The target was an alpha/beta hydrolase from Verrucomicrobiota.

Target sequence: MKALIFLPGATDEFYFFKRARADLAEGRLTLMDAVSALTNQTLIRVTFRPPLLLLHTDEDPIDPLFQIEDAATAQKLRQRPFMEHGSFNDRDWDFIVPLLDHQLKSRCVPKRYSPESWHFYRHSLAIWNLSGWEALEAVSLAGKTTFTVQKNRIVFKGDTRTRARPKVQ

Starting minibinder sequence: SSDGVDWREFGEDFIERHGPDEVAEMFLGTPERAKLLKGLPDELIDAIIDAVRNKADPEYREEYMENYRLIMEQ

In silico complex, binder last:
């Protein structure tokens, strides 16, 4: 496992994860003990998609979707480190995209959202030796986007498998 | 730094990309936004605060710094 990723895309999903509660056994816990407590007591689902551990709902896409137009750039991203360790909580595209640009040495073109909705896609990650490619997969899943790899350029677009707007409660 | 990110270099690039006034508003425009500084590396926070003090619109600097003090200097 090289990253733990929350995939809360919509505002309602984000509040749902913040309100979810699970009781953990006292004493020494394995990661699988914590996973079992979450999945048995809440609507949170946990999927291990190596090297990523995804916390999501039944409605979230969990498979990265991408196109490679420049194989050399893609290969460089698979070998380039993104970050050795760190964590982010509740970060939007205005933080995540510049960080990707800086670390990947490739221009990242975010999907533009309307000003009223650009904060819907929040990124919360814990990272251990994540590569540039693995970071793109993680960020695209959390941002409800797909990506295309061009020569020294990554273009994000909305993922048509999801609807990026709040539901009326 | 030990996490594999040069946070000062990133901070300088981030401020150049958005501009000092936008960065000041993003992180210090309200007390709620100042909470976004929590958990950031110290070098990045320092770069943001230096930009607010030295480059952001003077009309709003005291308000930005008041929000910083309210949240980060409890």
């Amino acid at each position: 496992m090289k990253a733990l990723i929350f995939l809360p895309g919509a505002t309602d999903e984000f509040y749902f994860f913040k309100r979810a509660r699970a009781d953990l056994a006292e004493g020494r816990l394995t990661l699988m003990d914590a996973v079992s407590a979450l999945t048995n007591q809440t609507l949170i689902r946990v999927t291990f998609r190596p090297p990523l551990l995804l916390l999501h709902t039944d409605e979230d896409p969990i498979d990265p979707l991408f196109q490679i137009e420049d194989a050399a750039t893609a290969q460089k991203l698979r070998q380039r480190p993104f970050m050795e360790h760190g964590s982010f909580n509740d970060r939007d595209w205005d933080f995540i995209v510049p960080l990707l640009d800086h670390q990947l040495k490739s221009r990242c073109v975010p999907k533009r959202y309307s000003p009223e909705s650009w904060h819907f896609y929040r990124h919360s990650l814990a990272i251990w030796n994540l590569s540039g490619w693995e970071a793109l997969e993680a960020v695209s899943l959390a941002g409800k986007t797909t990506f295309t790899v061009q020569k020294n350029r990554i273009v994000f677009k909305g993922d048509t498998r999801t609807r990026a707007r709040p539901k009326v409660q | 730094s030990s996490d594999g990110v040069d946070w000062r270099e990133f901070g300088e690039d981030f401020i150049e990309r958005h501009g000092p006034d936008e960065v000041a508003e993003m992180f210090l425009g309200t007390p709620e936004r100042a909470k976004l500084l929590k958990g950031l590396p110290d070098e990045l926070i320092d770069a943001i605060i230096d930009a607010v003090r030295n480059k952001a619109d003077p009309e709003y600097r005291e308000e930005y710094m008041e929000n910083y003090r309210l949240i980060m200097e409890q």

All structures and effects on binding described here were computed, not measured.

## Trial 1: F10Y

The binder change F10Y ranked lower than the parent sequence (the best design so far, here the starting one). In the binder's first helix, F10 had nestled among target residues F95, P98, L99 and H102. The variant could not be placed reliably, possibly because this largely nonpolar site had little room for a hydroxyl group.

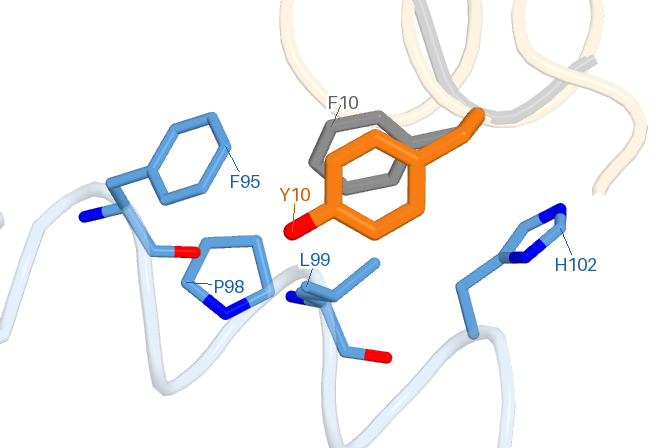
F10Y laid onto the parent's pose beside target F95, P98, L99 and H102, with the old side chain gray, the new one orange and target residues blue. Throughout, dashed lines are the polar contacts of just the one model drawn; the text counts only contacts that most of the models share.

## Trial 2: F14D and L36E

Together, F14D and L36E reduced predicted binding. F14, in helix 1, had rested against target P98, while L36, in helix 3, had hydrogen-bonded through its backbone to target R91. No dependable pose emerged. Both changes replaced a hydrophobic side chain with an acid, and either could have disturbed the interface or the binder's fold.

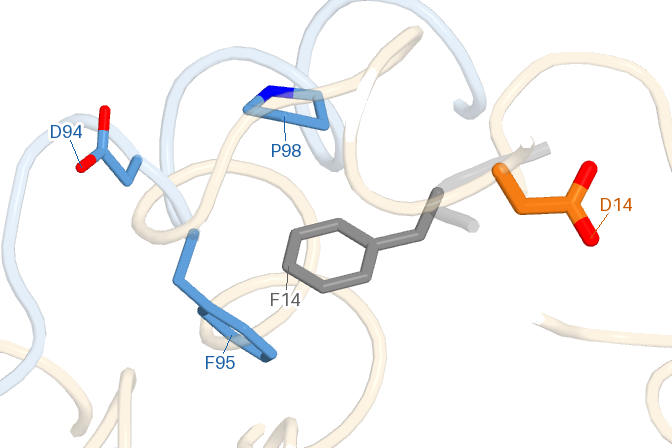
F14D laid onto the parent's pose, with target D94, F95 and P98.

## Trial 3: D3N

D3N was predicted to be damaging. In the binder's N-terminal loop, D3 had lain against target H85 and formed backbone hydrogen bonds with target E84 and H85. Asparagine is similar in shape but uncharged, and the variant's placement was uncertain. The charge may have mattered, although the backbone bonds do not explain why.

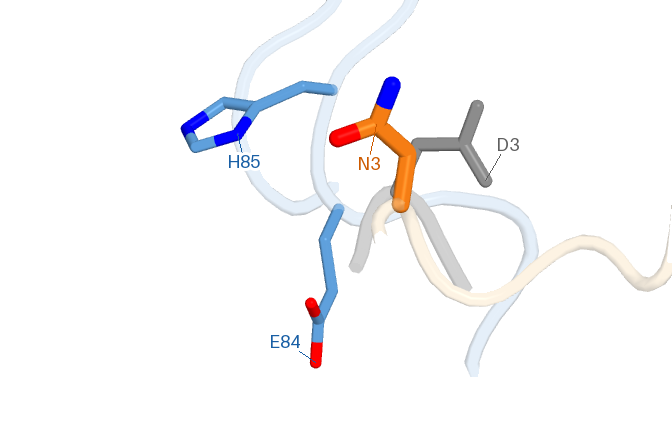
D3N with target E84 and H85.

## Trial 4: E9A and R17Q

A variant with E9A and R17Q, both in helix 1, ranked lower. E9 had only grazed target H102, whereas R17 had leaned on target P98 and formed a salt bridge with target D101. Glutamine cannot keep that charge pairing, making R17Q the likelier cause, but the changes were not separated and the variant had no reliable pose.

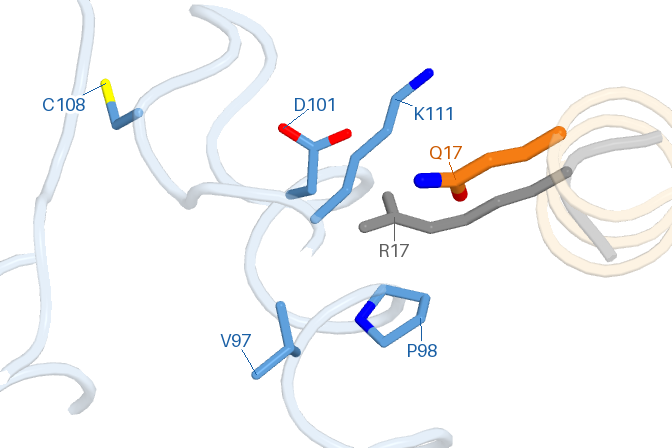
R17Q with target V97, P98, D101, C108 and K111.

## Trial 5: D3Y

With D3Y, predicted binding was reduced. A large aromatic ring replaced the aspartate beside target E84 and H85, and the binder's position became uncertain. Like asparagine, tyrosine removed the negative charge, which suggested that this loop position preferred an acid.

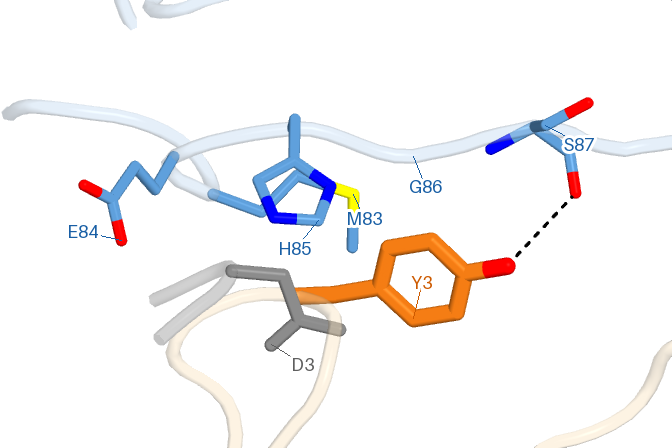
D3Y with target M83, E84, H85, G86 and S87.

## Trial 6: V5T and L36E

The combination of V5T and L36E was predicted to be damaging. V5, in the N-terminal loop, had sat against target M83 and Q103, and threonine put a hydroxyl in place of a methyl group there. L36E again added an acid where the binder's backbone met target R91. No trustworthy pose resulted, and neither change could be singled out.

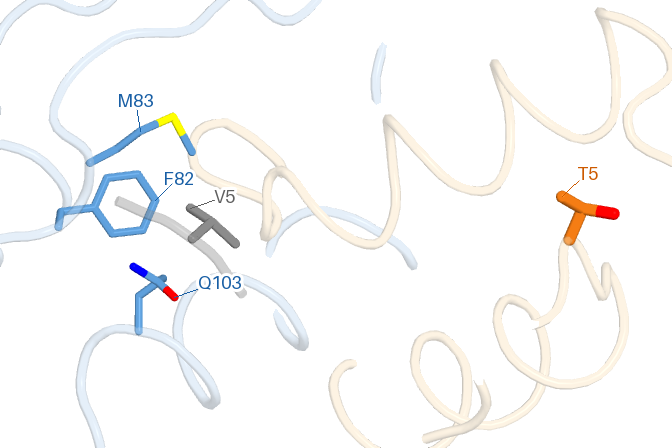
V5T laid onto the parent's pose, with target F82, M83 and Q103.

## Trial 7: D13Y

D13Y greatly improved predicted binding. From helix 1, D13 had touched only target H102. Y13 spread across target P98, D101 and H102 and hydrogen-bonded to D101. The ring probably helped by covering more of the target helix while replacing a negative charge near an acidic residue with a hydrogen-bond donor.

Nearby, binder E9 gained a hydrogen bond to target H102, and binder R17 gained one to the backbone of target C108. This variant became the parent sequence.

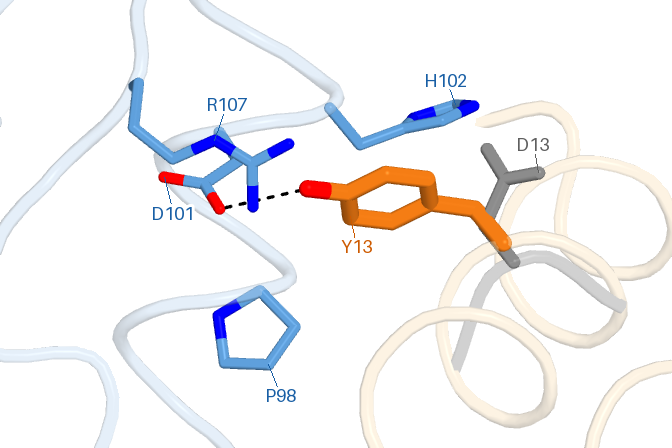
D13Y with target P98, D101, H102 and R107.

## Trial 8: V5P and L44I

V5P with L44I ranked far lower than the new parent sequence. V5 had contacted target M83 and Q103, and L44, in helix 4, had contacted target F95. The variant could not be positioned with confidence. Proline restricts the backbone and isoleucine branches closer to it than leucine does, so either might have spoiled the fit.

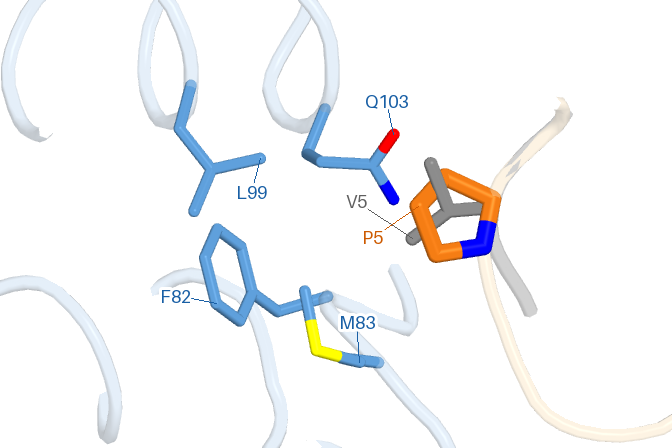
V5P with target F82, M83, L99 and Q103.

## Trial 9: V5I

Predicted binding was reduced by V5I alone. Isoleucine kept valine's contacts with target M83 and Q103, but neighboring binder G4 lost its backbone hydrogen bond to Q103. The extra carbon may have nudged the loop aside, suggesting that this position needed a particular size and shape as well as a nonpolar side chain.

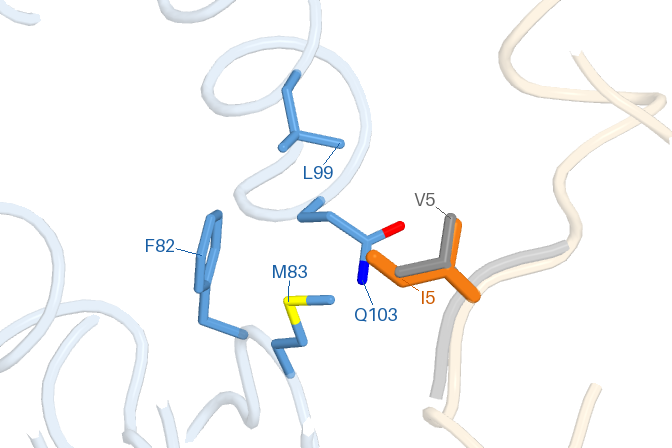
V5I with target F82, M83, L99 and Q103.

## Trial 10: G4P

G4P was predicted to be severely damaging. The backbone of G4 had hydrogen-bonded to target Q103, whereas P4 made no consistent contact with the target. Binder D3 also lost its backbone pairing with target E84 and its contact with target H85, and binder E9 lost its hydrogen bond to target H102. Rigid and lacking a backbone NH, proline probably prevented a loop shape that glycine allowed.

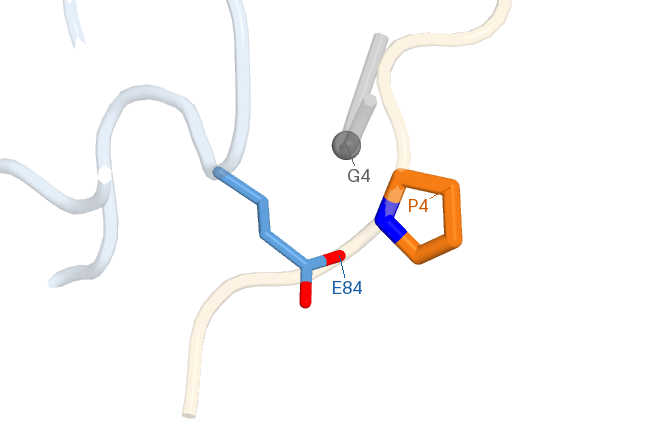
G4P with target E84.

## Trial 11: D3E and R17K

Although both kept their charge, D3E and R17K together sharply reduced predicted binding. E3 no longer held target E84 and H85 as D3 had, and binder G4 lost its bond to target Q103. K17 retained the contact with target P98 and the salt bridge to target D101. It lost arginine's contacts with target R107 (a close approach of like charges) and K111, along with the hydrogen bond to the target's C108 backbone.

Aspartate's short reach and arginine's broad, hydrogen-bonding tip may both have mattered, but their shares of the loss were unknown.

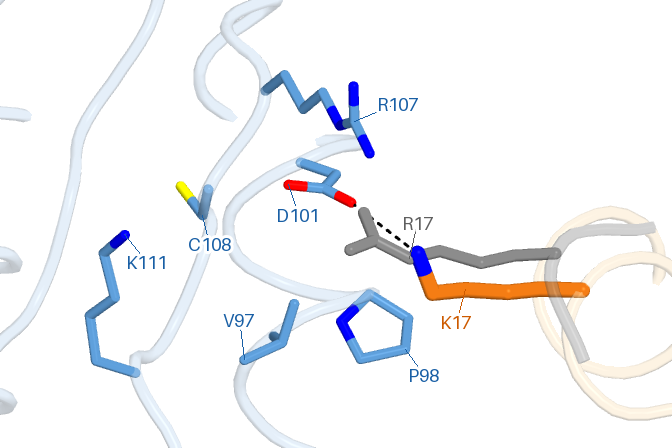
R17K with target V97, P98, D101, R107, C108 and K111.

## Trial 12: H18Q and E22K

The pair H18Q and E22K was predicted to be advantageous. In helix 1, Q18 kept histidine's hydrogen bond to the backbone of target D94, while its side chain shifted contact from D94 to target P98. In helix 2, E22 had formed a salt bridge with target R112 but sat close to the like-charged D94. K22 gave up R112 and instead lay against D94 in a salt bridge.

Turning repulsion into attraction was a plausible source of the gain, though neither change was tested alone. Both were carried forward with D13Y in the new parent sequence.

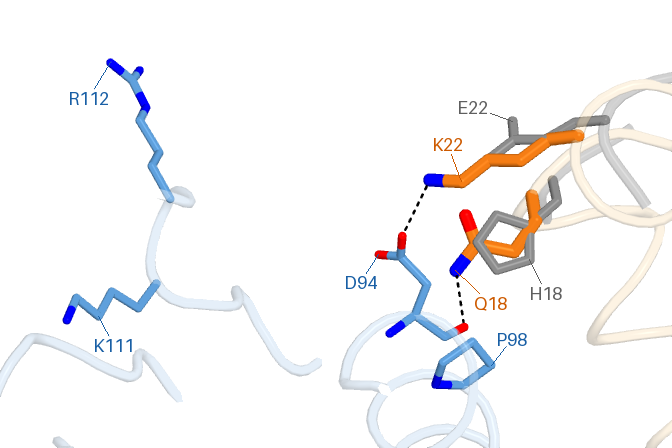
H18Q and E22K with target D94, P98, K111 and R112.

## Trial 13: F14M and M65L

The variant carrying F14M and M65L ranked lower. F14 had by now been touching both target F95 and P98, but M14 reached only P98, and binder K22 no longer rested against target D94. Position 65, in helix 5, made no lasting target contact with either side chain. The contacts pointed toward F14M, although M65L could have acted through the fold.

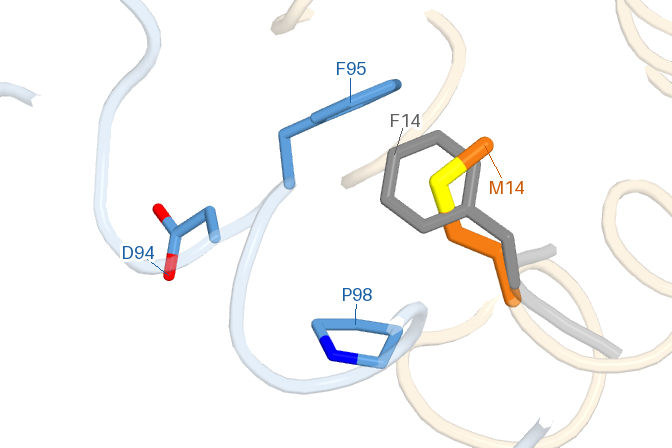
F14M with target D94, F95 and P98.

## Trial 14: L44F and Y60K

L44F and Y60K left predicted binding essentially unchanged, and the parent sequence was kept. F44 met target F95 as leucine had, so the larger ring found no new partner. Position 60, in helix 5, had no regular contact with the target before or after, which probably explained why so different a residue was tolerated.

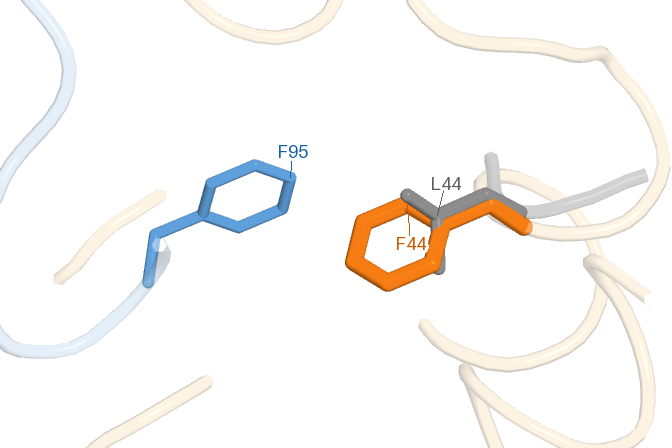
L44F with target F95.

## Trial 15: F14M

On its own, F14M was predicted to be damaging. Methionine again kept the contact with target P98 and lost the one with target F95, showing that M65L was not needed for a drop. A flexible chain apparently could not span this hydrophobic patch as the flat ring had, consistent with the earlier result for the variant containing F14D.

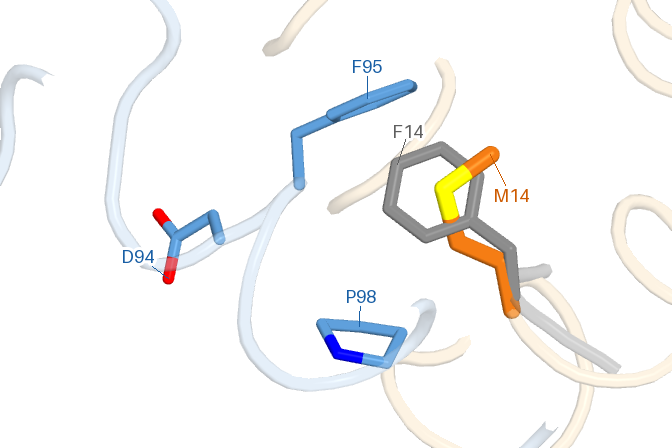
F14M with target D94, F95 and P98.

## Final design and what the predictions favored

The best design came from trial 12 and carried D13Y, H18Q and E22K. It ranked far higher than the starting sequence, and its interface was predicted with confidence.

Final sequence: SSDGVDWREFGEYFIERQGPDKVAEMFLGTPERAKLLKGLPDELIDAIIDAVRNKADPEYREEYMENYRLIMEQ

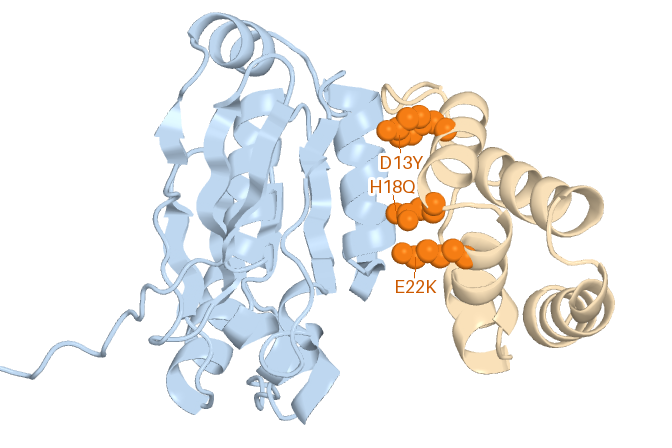
The whole final complex, with the target pale blue, the binder pale orange and side chains that differ from the start as orange spheres.

The predictions favored hydrophobic cover for target F95, P98 and L99. Phenylalanine was preferred at binder positions 10 and 14, where tyrosine and methionine, respectively, ranked lower. Binder W7 and L40, never varied, added contacts, and position 44 accepted leucine or, alongside Y60K, phenylalanine.

Around that patch, the target's acidic residues favored hydrogen-bond donors and positive charges. Target D101 paired with binder Y13, the clearest single gain, and with binder R17, which also reached the target's C108 backbone. Target D94 was best served by binder Q18 and K22 together.

The binder's N-terminal loop, lying against target M83, E84, H85 and Q103, fared best with aspartate at 3, glycine at 4 and valine at 5. The predictions argued against proline or extra bulk in that loop and against acids near target D94 and D101. With less certainty, since these changes came only in pairs, they also disfavored replacing binder R17 or putting glutamate at binder position 36.